Mutations in a minibinder against a DUF3782 domain-containing protein

The target is a DUF3782 domain-containing protein from a Magnetococcales bacterium.

Target sequence: MEIDLLVVNTEVVVLVEVKSRLTEDDVREHLTRLAEFKDFFREYADKRIMGAVAGIVIGESVERFAVNEGLFVMVQSGESMQFANDPEFQPRVW

Starting binder sequence: MSERFRVIVLIDDDEDDEELAKKVAEALKEALLKEFSELGGTPTSVRLERKDDGWRLTILFFKS

Predicted starting complex, target first:
């Protein structure tokens, strides 16, 4: 798994939502937080914001939804976490 | 000339999954360090801190 973060003389902030069982509602709420983040945290207003969700249980449709919305998706695999995104995934920047 | 990059990862957890959030933070740390090493970057600071509402991972990279 490869994270493709492009950082050119700027700061990048990644917001991660973690739930043991990740639902589509959890993903939608996280997307709302991402859209509002800079309004509530003005110190990050000039930063590149990216999003991720992580869970132990993620349904196939929820995973696909999160990936299509531009989020990194991490799923528990054994004792570690693995990205569900394919190597060609490009994250959305808020 | 050298370039400095700062990546901040803010991990929000609820009361009942602090350990899962830490596993996520450790996995993200490993992935970021690997990715930047493959691009020729050298981490100069790596900090993982527990905050009131989650974890903050801060990594500074230096590319010469």
């Amino acid at each position: 798994m490869e994270i493709d973060l492009l950082v050119v003389n700027t700061e990048v902030v990644v917001l991660v939502e973690v739930k043991s069982r990740l639902t589509e509602d959890d993903v939608r709420e996280h997307l709302t937080r991402l859209a509002e983040f800079k309004d509530f945290f003005r110190e990050y207003a000039d930063k590149r914001i990216m999003g991720a969700v992580a869970g132990i249980v993620i349904g196939e449709s929820v995973e696909r939804f999160a990936v299509n919305e531009g989020l990194f998706v991490m799923v528990q695999s054994g004792e570690s976490m693995q990205f569900a995104n394919d190597p060609e995934f490009q994250p959305r920047v808020w | 000339m050298s370039e400095r990059f700062r990546v901040i990862v803010l991990i929000d957890d609820d009361e009942d999954d602090e350990e899962l959030a830490k596993k996520v933070a450790e996995a993200l740390k490993e992935a970021l360090l690997k990715e930047f090493s493959e691009l020729g970057g050298t981490p100069t600071s790596v900090r993982l801190e527990r905050k009131d509402d989650g974890w903050r991972l801060t990594i500074l990279f230096f590319k010469s």

All structures and binding outcomes described here are computed rather than measured.

1. The first candidate carries A27L+G41F. Ala27, in the binder's first helix, rests against target Met81, while loop residue Gly41 has no stable target contact. The variant is predicted to engage the target about as strongly as the starting design, which remains the running best. Leu27 reaches target Met74, Met81, Gln82 and Phe83, and Phe41 finds no partner. The wider contact brings no evident gain in this pairing.

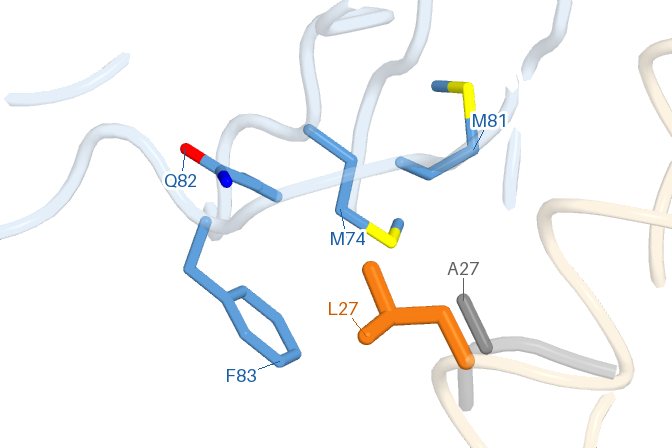
A27L beside target Met74, Met81, Gln82 and Phe83, with the old side chain gray, the new one orange and target residues blue. Dashes in these pictures mark polar contacts in a single prediction; the description keeps to bonds found in a majority of the models.

2. L20H+A21L alters the same helix, where Leu20 touches target Val18, Ile56 and Met81, and Ala21 touches Val18. The computed outcome is a greatly destabilized complex. No reliable binding arrangement emerges. Polarity at position 20 or crowding at 21 could be responsible.

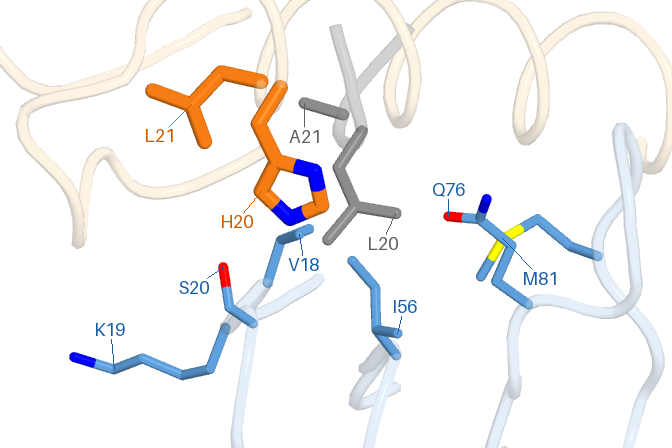
L20H+A21L near target Val18, Ile56 and Met81.

3. L20Q changes only the binder leucine facing target Val18, Ile56 and Met81. It renders the binder less potent in the prediction. Gln20 merely grazes Val18, suggesting that a polar amide is a poor substitute for leucine on this hydrophobic patch.

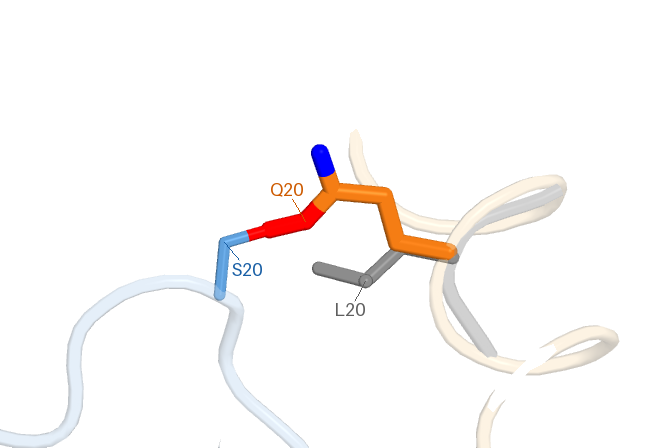
L20Q near target Ser20, with the old binder superimposed on the new pose.

4. L20F+V24S replaces binder Leu20 and Val24, which lies one helical turn away against target Val18, Ala54, Met74 and Met81. Grafting the pair onto the running best sharply loosens its predicted grip. The binder cannot be placed with confidence. Serine probably sacrifices nonpolar packing, although the larger ring at position 20 may also contribute.

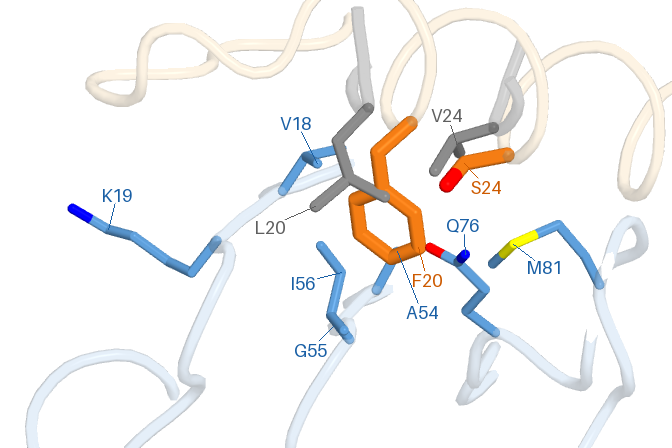
L20F+V24S near target Val18, Ala54, Ile56 and Met81.

5. F5E puts an acid in the binder's first strand, where Phe5 only brushes target Thr10. The variant is predicted to engage the target far less strongly than the running best. Its placement is uncertain, and so slight an original contact does not explain the size of the loss.

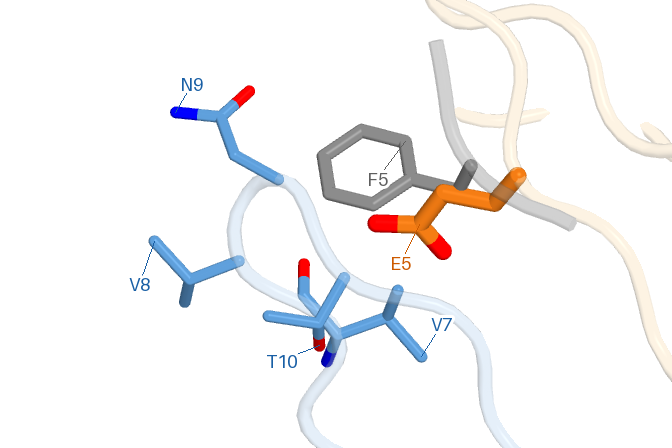
F5E overlaid on the earlier pose, beside target Val7, Val8, Asn9 and Thr10.

6. L20E+V24L changes two binder helix residues that share target Val18 and Met81. The modelled complex is severely destabilized, with no dependable geometry. A charge on the hydrophobic patch is a plausible cause, but its effect cannot be separated from the added bulk at position 24.

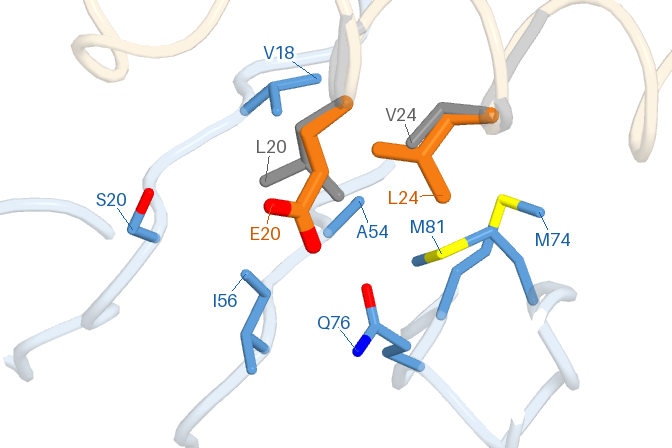
L20E+V24L overlaid on the earlier pose, near target Val18, Ile56, Met74 and Met81.

7. L20Y+A27G replaces binder Leu20 and Ala27, both in contact with target Met81. The pair is expected to render the binder less potent. Tyr20 lies against target Val18, Gly55 and Ile56 and hydrogen-bonds to the Gly55 backbone, while Gly27 has no lasting contact. Neither touches Met81, a loss that may outweigh the new bond; glycine may also weaken the helix.

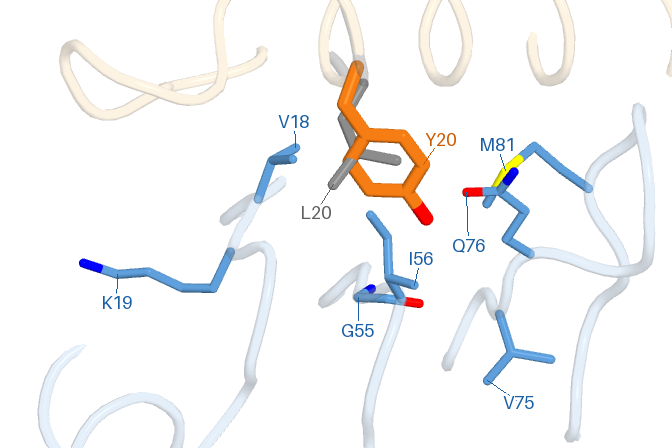
L20Y near target Val18, Gly55, Ile56 and Met81.

8. I11Q+L20F alters binder Ile11, a strand residue resting on target Val16, along with Leu20 on the hydrophobic patch. Adding both to the running best greatly loosens its modelled grip. No trustworthy pose remains. Both candidates with Phe20 also make a hydrophobic contact residue polar, so the ring cannot be blamed alone.

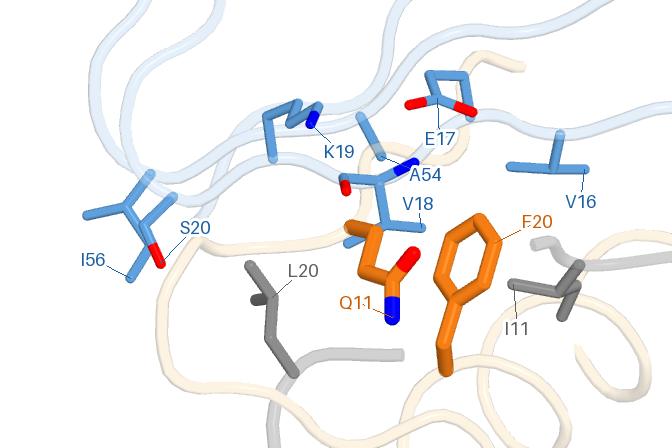
I11Q+L20F overlaid on the earlier pose, near target Val16, Val18 and Ile56.

9. L20G removes the binder side chain that spans target Val18, Ile56 and Met81. Predicted engagement is far weaker than that of the running best. The binder has no well-defined placement, probably reflecting lost packing and perhaps a more flexible helix.

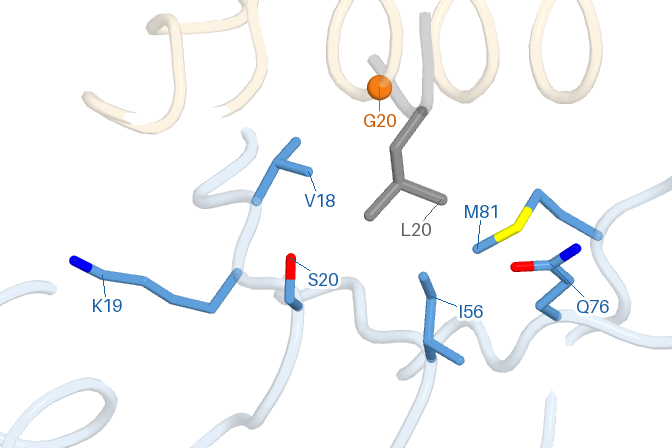
L20G beside target Val18, Ile56 and Met81.

10. E3D+E35K changes glutamates in the binder's first strand and first helix, neither in steady contact with the target. The computed stability of the complex is essentially unchanged. Asp3 skims target Val7 and Lys35 has no regular partner, consistent with peripheral roles.

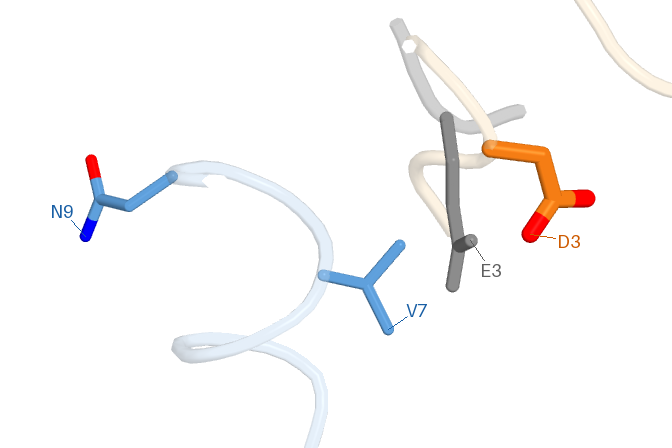
E3D near target Val7 and Asn9.

11. L20R puts a long, positive side chain where binder Leu20 meets target Val18, Ile56 and Met81. It renders the binder much less potent in the model. No credible pose is found, and the likely reason is that a charged group suits this nonpolar surface poorly.

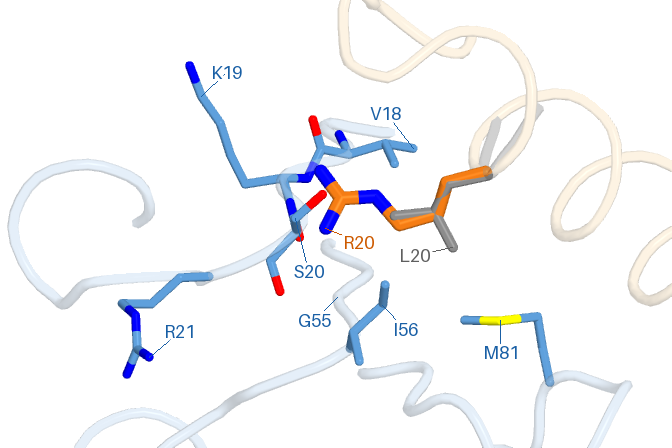
L20R overlaid on the earlier pose, near target Val18, Arg21, Ile56 and Met81.

12. D17E lengthens binder Asp17, a loop residue that hydrogen-bonds to target Ser20, including its backbone. Grafting it onto the running best drastically loosens the predicted grip. The new contacts cannot be assigned reliably. Because the charge is conserved, the loop probably depends on the shorter reach of aspartate.

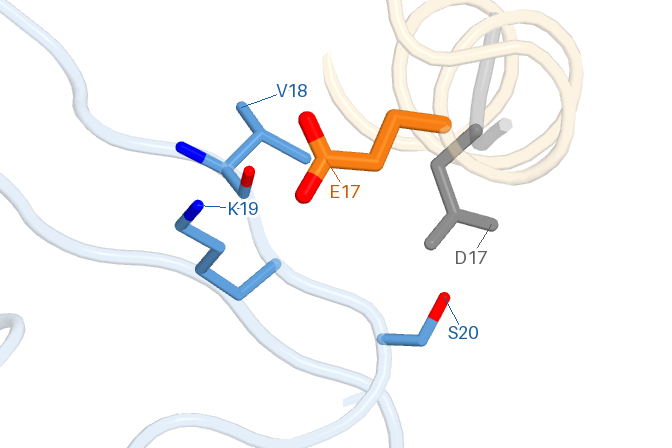
D17E beside target Val18, Lys19 and Ser20.

13. V7Y+L32W enlarges binder strand residue Val7, which lightly touches target Val12, and helix residue Leu32, which has no consistent target contact. The variant is expected to bind far less strongly than the running best. Its pose is unresolved. The original contacts offer little explanation, though either ring might disturb the binder's own fold.

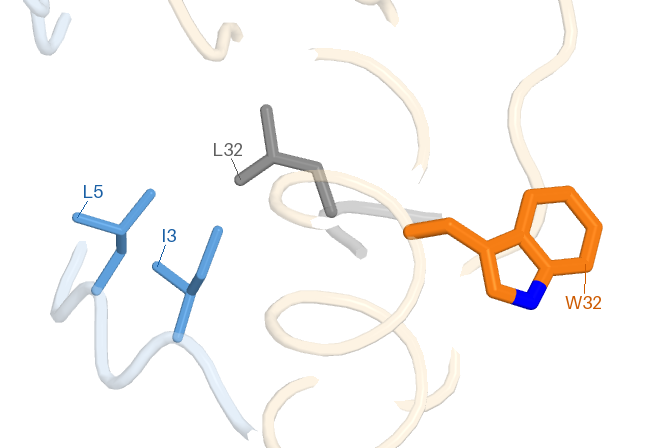
L32W overlaid on the earlier pose, near target Ile3 and Leu5.

14. E3T+I8M falls in the binder's first strand. Glu3 has no steady partner, whereas Ile8 rests on target Val13 and forms backbone hydrogen bonds with Val12 and Val14. The predicted outcome is a less stable complex. Thr3 grazes target Thr10, and Met8 keeps the backbone bonds but trades Val13 for target Tyr44. Binder Leu28 and Ala31 both lose target Phe83, suggesting that the helix shifts.

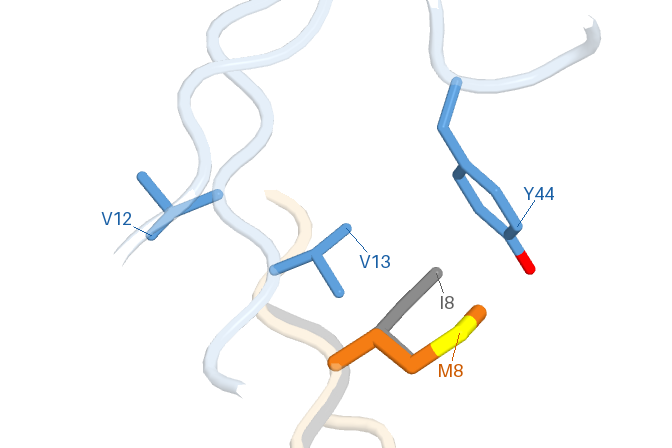
I8M near target Val12, Val13 and Tyr44.

15. I8T+D12R replaces binder Ile8, on target Val13, and Asp12 of the same strand, which pairs with the backbone of target Val16 and Val18 but lies near the like-charged Glu17. The pair renders the binder far more potent in the prediction and gives the new running best. Both positions keep their backbone bonds, and Thr8 hydrogen-bonds to target Glu11. Arg12 forms a salt bridge with Glu17 and lies against target Arg33 despite their shared charge. Turning repulsion from Glu17 into attraction is a plausible explanation, but neither mutation is tested alone.

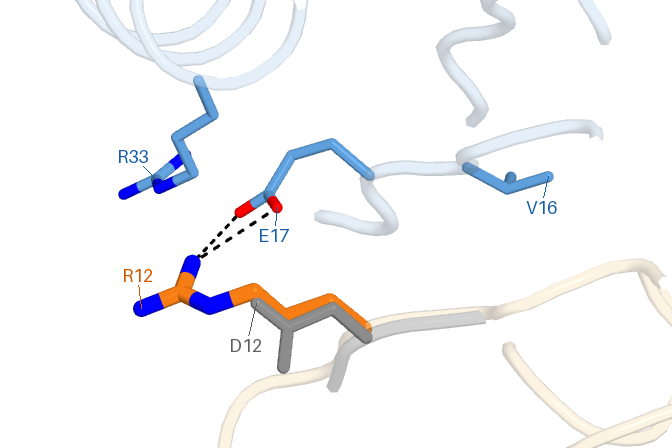
D12R beside target Val16, Glu17 and Arg33.

16. G41F changes the binder loop glycine that lacks a stable target contact. Grafting it onto the running best improves the predicted grip, and it is carried forward with I8T+D12R. Phe41 has no steady partner either, although binder Phe5 gains contact with target Val12. Any effect is presumably indirect and may depend on context, since A27L+G41F brings no gain to the starting design.

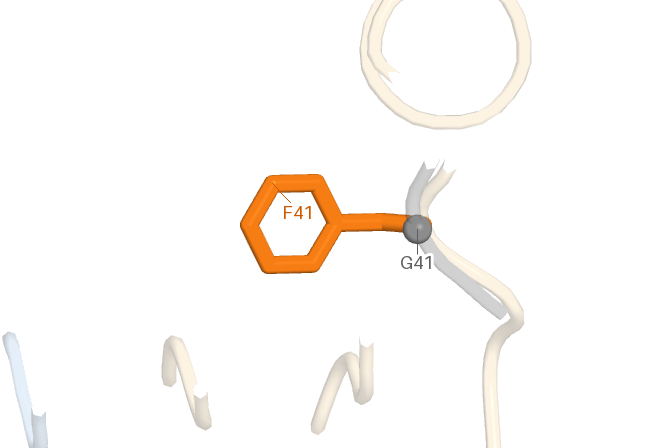
G41F, with no target residue close enough to be drawn.

17. F5E is applied to the current running best, in which Phe5 lies against target Thr10 and Val12. The variant is predicted to engage the target about as strongly and is not retained. Glu5 hydrogen-bonds to Thr10. The contrast with candidate 5 suggests that an interface strengthened elsewhere can tolerate losing this ring.

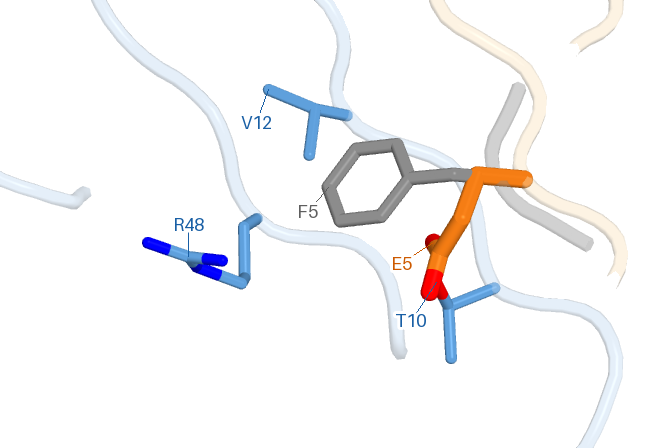
F5E near target Thr10, Val12 and Arg48.

18. L20W+F62E replaces binder Leu20, on target Val18, Ile56 and Met81, and Phe62, a third-strand residue without regular target contact. The computed complex is strongly destabilized. Trp20 keeps Val18 and Ile56 but exchanges Met81 for target Gln76, while Glu62 gains no partner. Losing Met81 may matter, as may the effect of a new charge on the binder's fold.

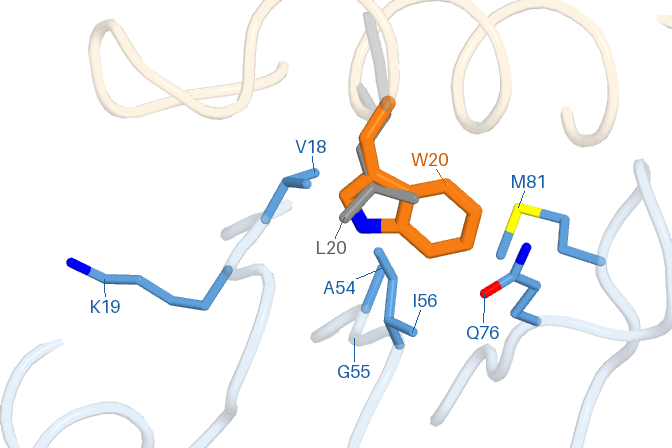
L20W near target Val18, Ile56, Gln76 and Met81.

19. L28M alters a binder helix residue that touches target Met74 and Phe83. It leaves predicted potency about the same and is not kept. Met28 preserves both contacts and adds target Val14, suggesting that either nonpolar side chain serves here.

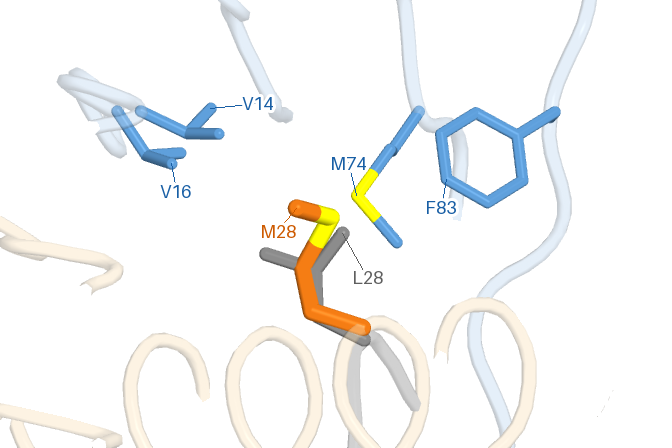
L28M near target Val14, Val16, Met74 and Phe83.

The best design overall is candidate 16, which carries I8T+D12R+G41F. It is predicted to bind far better than the starting design, with a confidently modelled interface.

Final binder sequence: MSERFRVTVLIRDDEDDEELAKKVAEALKEALLKEFSELGFTPTSVRLERKDDGWRLTILFFKS

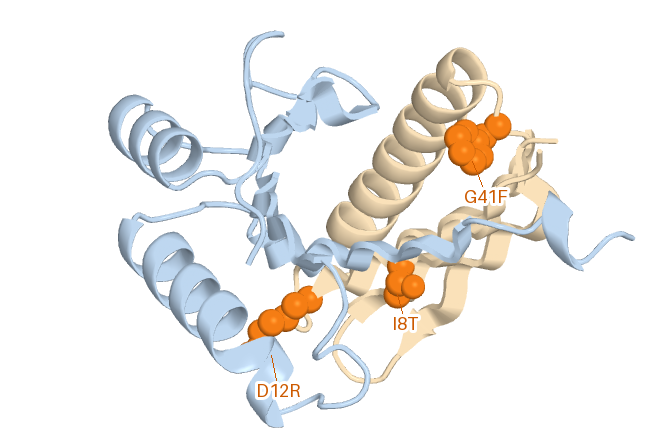
The final complex, with the target pale blue, the binder pale orange and the side chains that differ from the start as orange spheres.

The predictions favor a binder whose first strand pairs with the target backbone from Thr10 to Val18, through binder positions 6, 8, 10 and 12. Nonpolar binder Val9, Leu10 and Ile11 cover target Val13 to Val16 and Phe37, while binder Arg6 and Arg12 form salt bridges with target Glu11 and Glu17. Thr8 and Arg12 are favored as a pair, although in the final model Thr8 rests on target Val13 without its hydrogen bond to Glu11. Binder Phe41 helps in this background for reasons its contacts do not reveal.

On the binder helix, the predictions favor aliphatic side chains at positions 20, 24 and 28, facing target Val18, Ala54, Ile56, Met74, Met81 and Phe83, with methionine also tolerated at 28. Every candidate that replaces Leu20 fares worse, and glutamine, glycine and arginine each do so alone. The preceding loop prefers aspartate to glutamate at position 17, opposite target Ser20. On the less direct evidence of paired mutations, the predictions also argue against an acid at binder position 12, polar residues at 11 and 24, and large rings at 7, 20 and 32.